Side-chain substitutions in a nanobody modelled against a Gemmiger DUF6514 family protein

The starting design was a nanobody of 121 residues that sat across strands and an adjoining helical surface of its target, a DUF6514 family protein from Gemmiger. All structures and binding outcomes described here were predicted by computation, and none was measured.

Target sequence: MSIFSCTYRITIQKKQVKIVYIYRAVRQELSTPETGPYATFGILALRLEAGQWQKVCLIADVSTSRSFAADLADRCTAGQLDPRQLNDVIEDALAF

Starting design: DVQLVESGGGLVQAGGSLRLSCAASGFTVSDDYMWWGRQAPGKGREWVSGIPSGRGATAYASSVKGRFTISRDNAKNTLYLQMNNLKPEDTALYYCARFDVENEDNFSDYWGQGTQVTVSS

Residues were numbered sequentially along each chain, without an antibody numbering scheme. Of the binder's three complementarity-determining regions (CDRs), CDR3 lay on the strands: Phe99 and Phe107 met target Leu46 and Trp53, Val101 met target Val26, and Glu104 rested on target Leu58 with a backbone hydrogen bond to target Lys55. In CDR1, Tyr33 lay against target Arg24 and Trp35 against target Trp53, while framework Trp47 touched target Val20 and Trp53. CDR2 faced the helix, placing Pro52 on target Asp74 and Ala59 on target Thr77. Each trial was compared with the parent sequence, the best design up to that point.

In the first trial, predicted affinity for the Glu104Met/Asp109Leu variant went down. Glu104 had engaged target Lys55 and Leu58, whereas Asp109 had only grazed target Trp53. With both acids replaced by hydrophobic residues, the binder could not be placed reliably, and the loss could not be assigned to either substitution.

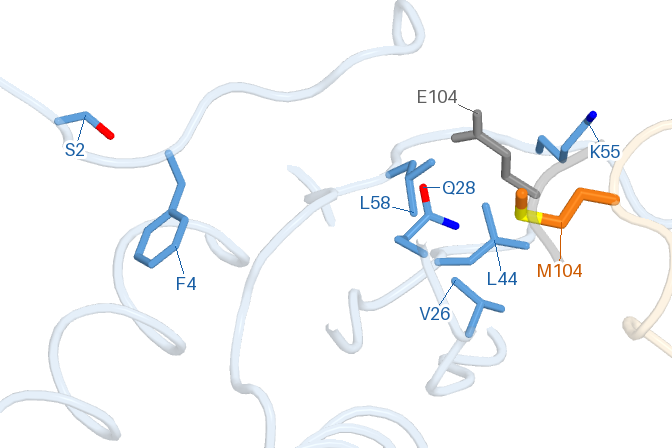
Glu104Met is shown with the old side chain in gray, the new one in orange and target residues, including Lys55 and Leu58, in blue. Throughout, dashed lines are the polar contacts of just the one model drawn; some don't hold up in repeat predictions, and the text doesn't count them.

After Tyr33Val, the binder showed a loss in predicted affinity. No dependable pose emerged, but the short, branched valine was probably unable to cover target Arg24 as the tyrosine ring had.

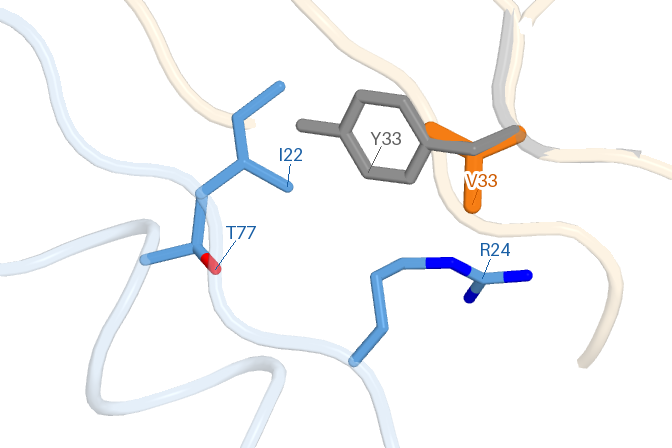
Tyr33Val is laid onto the parent's pose beside target Ile22, Arg24 and Thr77.

The computed verdict on Ser53Pro was improved binding, and the substitution was carried forward. Both serine and proline made only marginal contact with target Arg24, so the contacts did not explain the gain. Proline restricts the backbone and may have steadied CDR2.

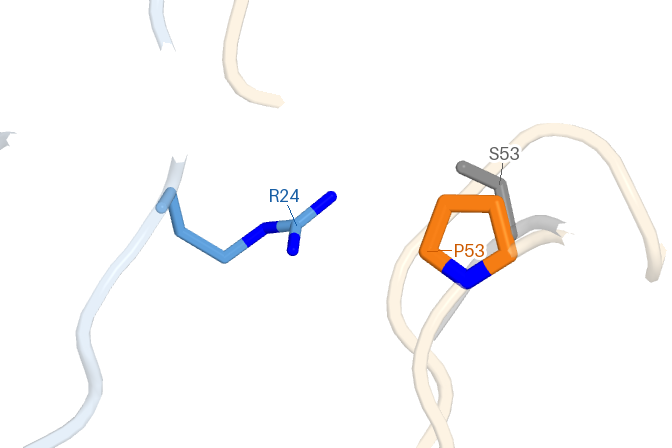
Ser53Pro is shown beside target Arg24.

Introduced into the new parent sequence, Pro52His/Glu104Tyr produced a large loss in predicted binding. Pro52 had rested on target Asp74 and Glu104 on target Leu58. The larger aromatic side chains may have fitted poorly at either site, but the variant gave no trustworthy pose in which to check this.

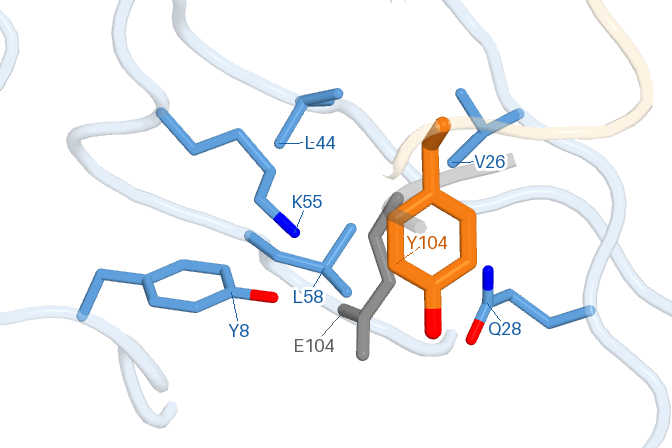
Glu104Tyr is shown among target residues including Gln28, Leu44, Lys55 and Leu58.

The modelled effect of Gly56Ser/Asn103Arg was unfavorable. Both positions had been peripheral; now Ser56 formed a hydrogen bond to target Asp74, and Arg103 a salt bridge with target Glu29. Elsewhere, however, binder Asp105 lost its salt bridge with target Lys55, and Phe107 came away from target Trp53. These losses may have outweighed the new polar contacts.

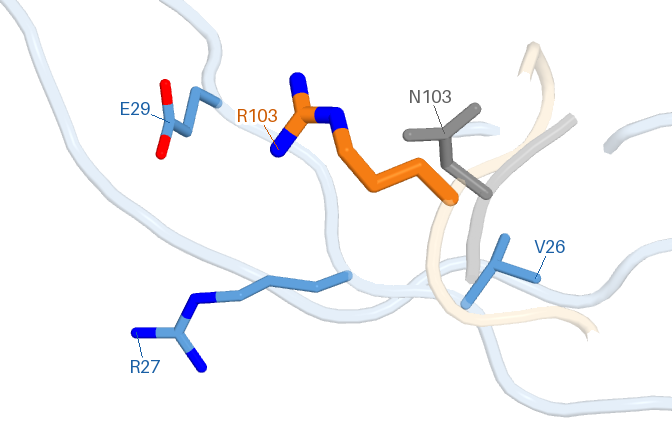
Asn103Arg is shown with target Val26, Arg27 and Glu29.

Predicted affinity for the Phe99Leu variant went up, and it became the parent sequence. Leucine kept the contacts with target Leu46 and Trp53 and exchanged target Arg24 for Ile22, suggesting that a smaller aliphatic side chain suited this hydrophobic patch. Binder Ser62 also gained a hydrogen bond to target Lys18, while Val101 lost contact with target Arg24.

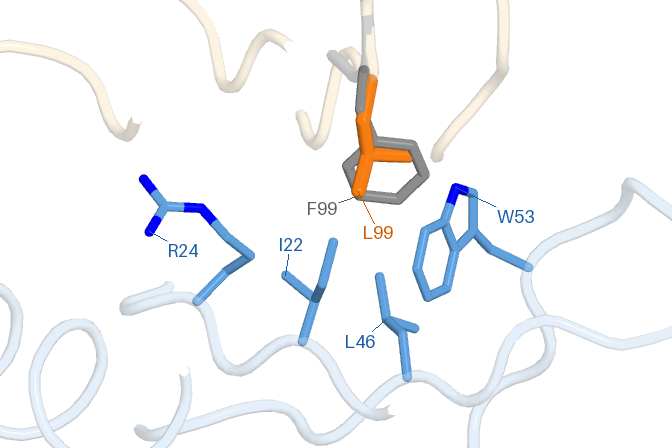
Phe99Leu is shown with target Ile22, Arg24, Leu46 and Trp53.

After Pro52Thr, predicted affinity was about level with that of the parent sequence, which was retained. Threonine touched target Thr77 as well as Asp74, and the gains elsewhere included a salt bridge from binder Arg55 to target Asp71. Among the losses, Tyr33 left target Arg24 and Ala59 left target Thr77, so the changes appeared to cancel.

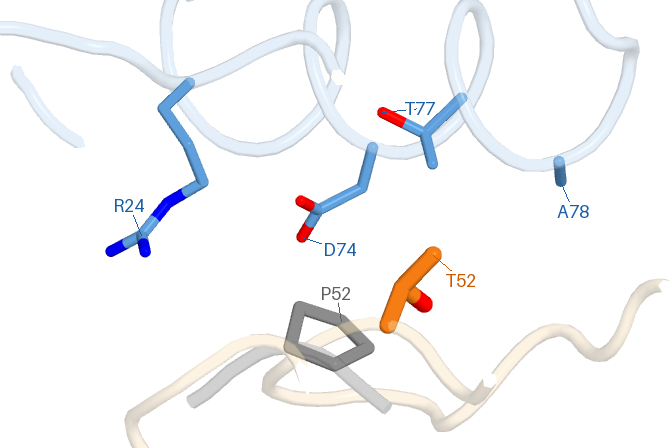
Pro52Thr is shown with target Arg24, Asp74, Thr77 and Ala78.

The computed verdict on Tyr33Leu was greatly reduced binding. Tyrosine had spanned target Ile22 and Arg24, but leucine reached only Ile22. Binder Pro53 now met target Arg24, and Leu99 lost target Leu46. Together with the valine result, this suggested that an aliphatic side chain could not stand in for the long, flat tyrosine.

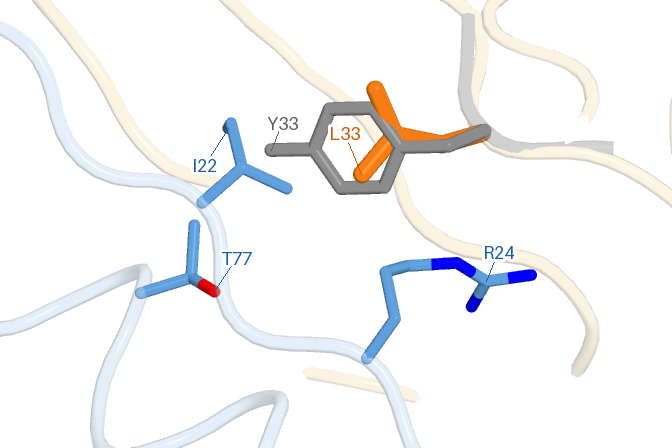
Tyr33Leu is shown with target Ile22, Arg24 and Thr77.

Introduced into the parent sequence, Glu104Trp/Asp109Trp produced a large loss in predicted binding. In this parent, Glu104 had a salt bridge with target Lys55, a hydrogen bond to target Gln28 and contact with target Leu58, while Asp109 was hydrogen-bonded to target Trp53. Lost charge and added bulk were both plausible causes, but the variant's pose was too uncertain to distinguish them.

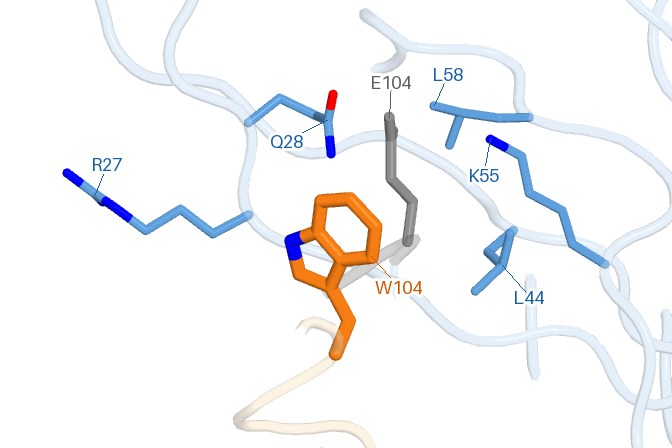
Glu104Trp is laid onto the parent's pose near target Gln28, Leu44, Lys55 and Leu58.

The effect of Thr58Tyr on modelled binding was unfavorable. Old and new residues alike scarcely reached target Ala78, and the contacts offered no explanation.

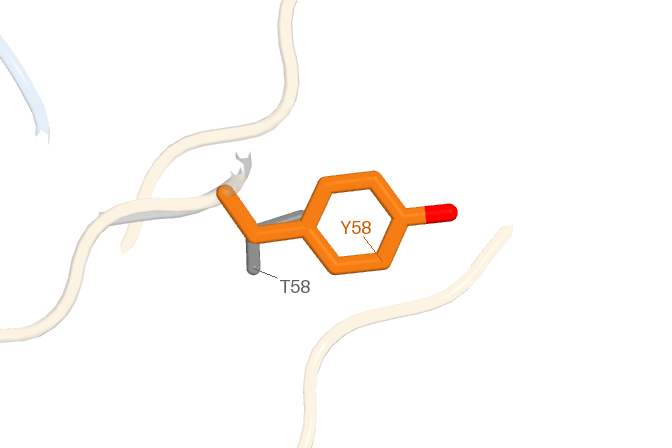
Thr58Tyr is shown with no target residue near enough to be drawn.

Predicted affinity for the Pro52Ile/Glu104Asp variant fell sharply. The binder shifted, with Ile52 against target Asp74 and Thr77 and Tyr33 parted from target Arg24. Asp104 made a backbone-to-backbone hydrogen bond with target Arg27 in place of the glutamate's contacts with target Gln28, Lys55 and Leu58. Since the charge was conserved, reach may have mattered at position 104, although the isoleucine could equally have caused the loss.

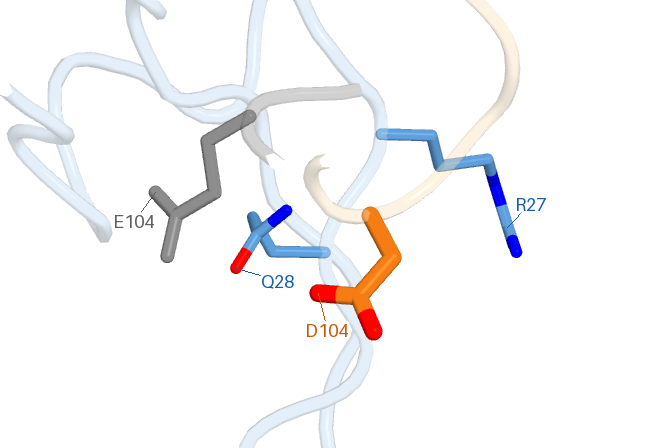
Glu104Asp is shown near target Arg27 and Gln28, with the old binder laid onto the new pose.

After Trp35Met/Ala57Thr, the binder showed a gain in predicted affinity, and both substitutions entered the parent sequence. Methionine kept the tryptophan's contact with target Trp53 but not that with target Leu48. Threonine settled against target Asp74 and Ala78, which alanine had only brushed. Elsewhere, a salt bridge from binder Glu46 replaced the Ser62 hydrogen bond to target Lys18, Val101 regained target Arg24, and Leu99 lost target Leu46. This trial alone could not apportion the credit.

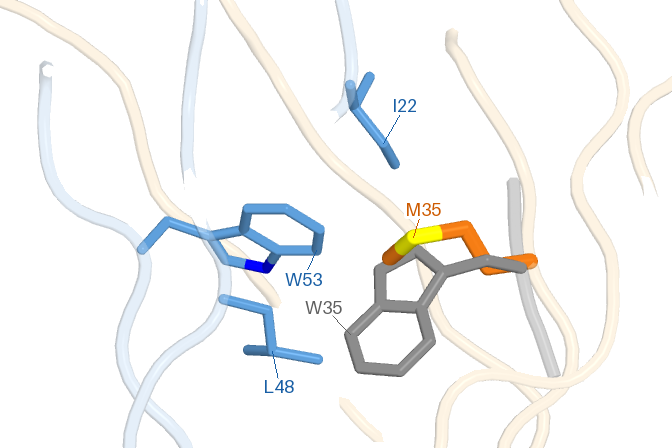
Trp35Met is shown with target Ile22, Leu48 and Trp53.

The computed verdict on the reversion Met35Trp was reduced binding, so methionine stayed. Either residue touched target Trp53, but with tryptophan the binder lost the Glu46 salt bridge, along with the contacts of Val101 with target Arg24 and Glu104 with target Leu44. The slimmer, flexible methionine may have let the surrounding interface seat better.

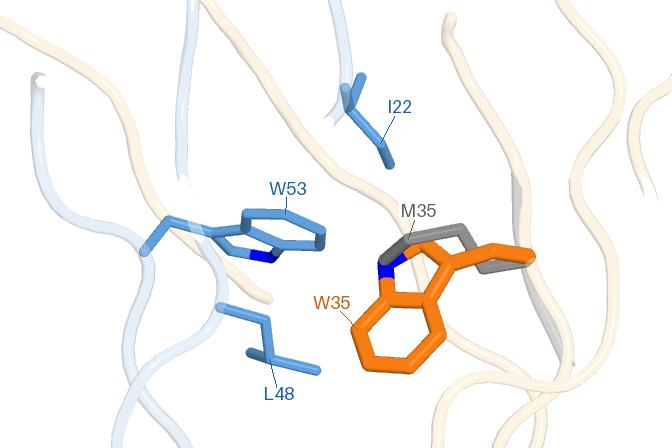
Met35Trp is shown with target Ile22, Leu48 and Trp53.

Introduced into the parent sequence, the reversion Thr57Ala produced essentially no change in predicted binding, and Thr57 was kept. Alanine still met target Asp74 but gave up target Ala78. Taken together, the two reversions pointed to Met35 as the main source of the earlier gain.

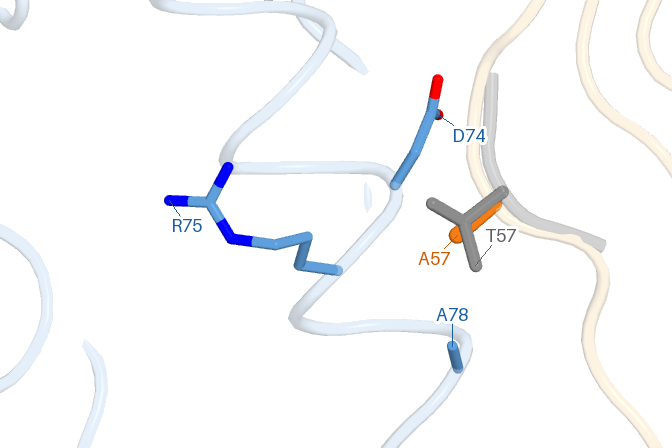
Thr57Ala is shown with target Asp74, Arg75 and Ala78.

The modelled effect of Pro52Glu was strongly unfavorable. Glutamate formed a salt bridge with target Arg24 and a hydrogen bond to target Thr77, but it also brought a negative charge close to target Asp74, where the neutral proline had rested. Binder Tyr33 lost target Arg24 as well. Because that contact had also been lost with the tolerated threonine, charge repulsion seemed the likelier cause.

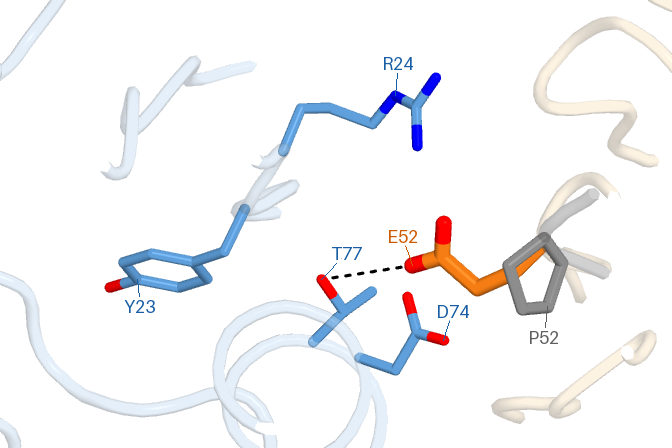
Pro52Glu is shown with target Tyr23, Arg24, Asp74 and Thr77.

Predicted affinity for the Asp109Ser variant stayed about the same, and it was not adopted. Serine gave up the hydrogen bond and nearly all contact with target Trp53, which therefore appeared dispensable at this position. This cast suspicion on position 104 in the earlier paired substitutions, although bulky residues at 109 were never tested alone.

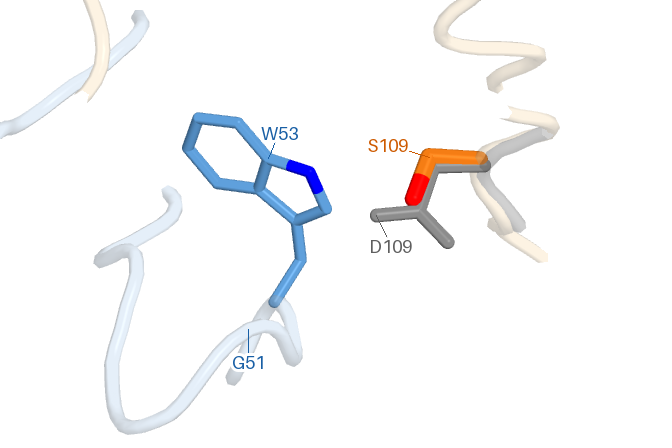
Asp109Ser is shown with target Gly51 and Trp53.

After Pro53Glu/Ala59Trp, the binder showed a large loss in predicted affinity. Where proline had hardly touched the target, Glu53 formed salt bridges with target Arg24 and Arg66, and Trp59 added target Val20 and Gln80 to the alanine's contacts with Thr77 and Ala78. These richer contacts did not account for the outcome. Loss of the proline's rigidity or crowding at the helix may have been responsible.

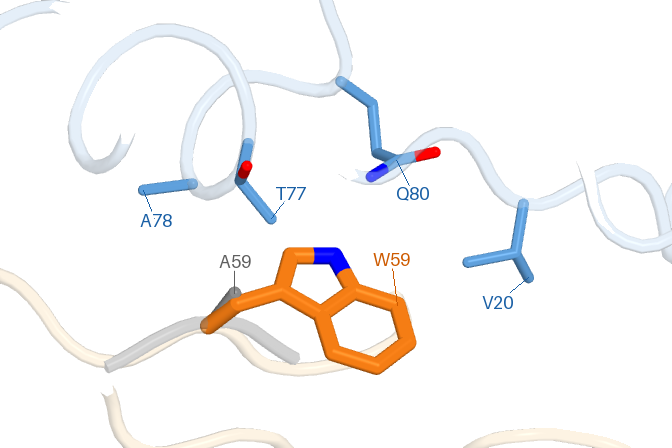
Ala59Trp is shown with target Val20, Thr77, Ala78 and Gln80.

The computed verdict on Leu99Lys was greatly reduced binding. Leucine had lain against target Ile22 and Trp53, and the lysine variant had no reliable pose. The cost of burying a charge on this hydrophobic patch was a likely reason.

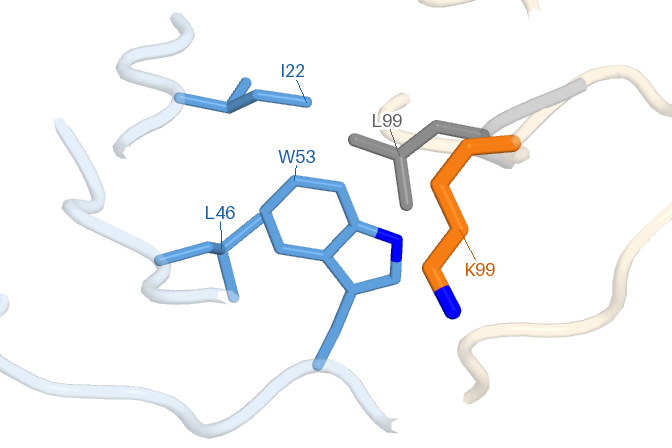
Leu99Lys is shown with target Ile22, Leu46 and Trp53.

The best design overall carried Trp35Met/Ser53Pro/Ala57Thr/Phe99Leu. It ranked far above the starting design in predicted binding, and its interface was modelled with moderate confidence.

Final design: DVQLVESGGGLVQAGGSLRLSCAASGFTVSDDYMMWGRQAPGKGREWVSGIPPGRGTTAYASSVKGRFTISRDNAKNTLYLQMNNLKPEDTALYYCARLDVENEDNFSDYWGQGTQVTVSS

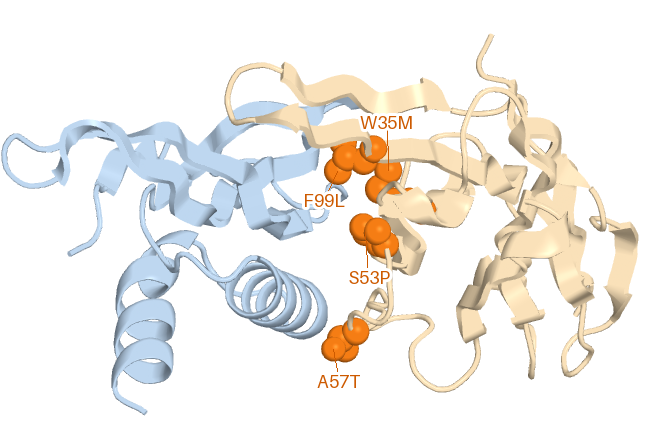
The final complex is shown with the target in pale blue, the binder in pale orange and the side chains that differ from the start as orange spheres.

Against this target, the predictions favored medium-sized hydrophobic side chains on the strand surface around target Ile22 and Trp53: methionine at binder position 35 and leucine at 99. Alongside them, the unvaried Phe107 covered target Leu46, Trp53 and Lys55, and Trp47 met target Val20. They also favored tyrosine at 33, across target Ile22 and Arg24, and probably glutamate at 104, paired with target Lys55, although that position was never changed alone. In CDR2, they favored proline at 53 and a small, uncharged residue at 52 opposite target Asp74, with Ala59 retained against the helix. Positions 57 and 109 tolerated smaller side chains. The changes to avoid, by these predictions, were an acid at 52, lysine at 99, valine or leucine at 33 and tyrosine at 58, and added salt bridges were not in themselves a sign of a better design.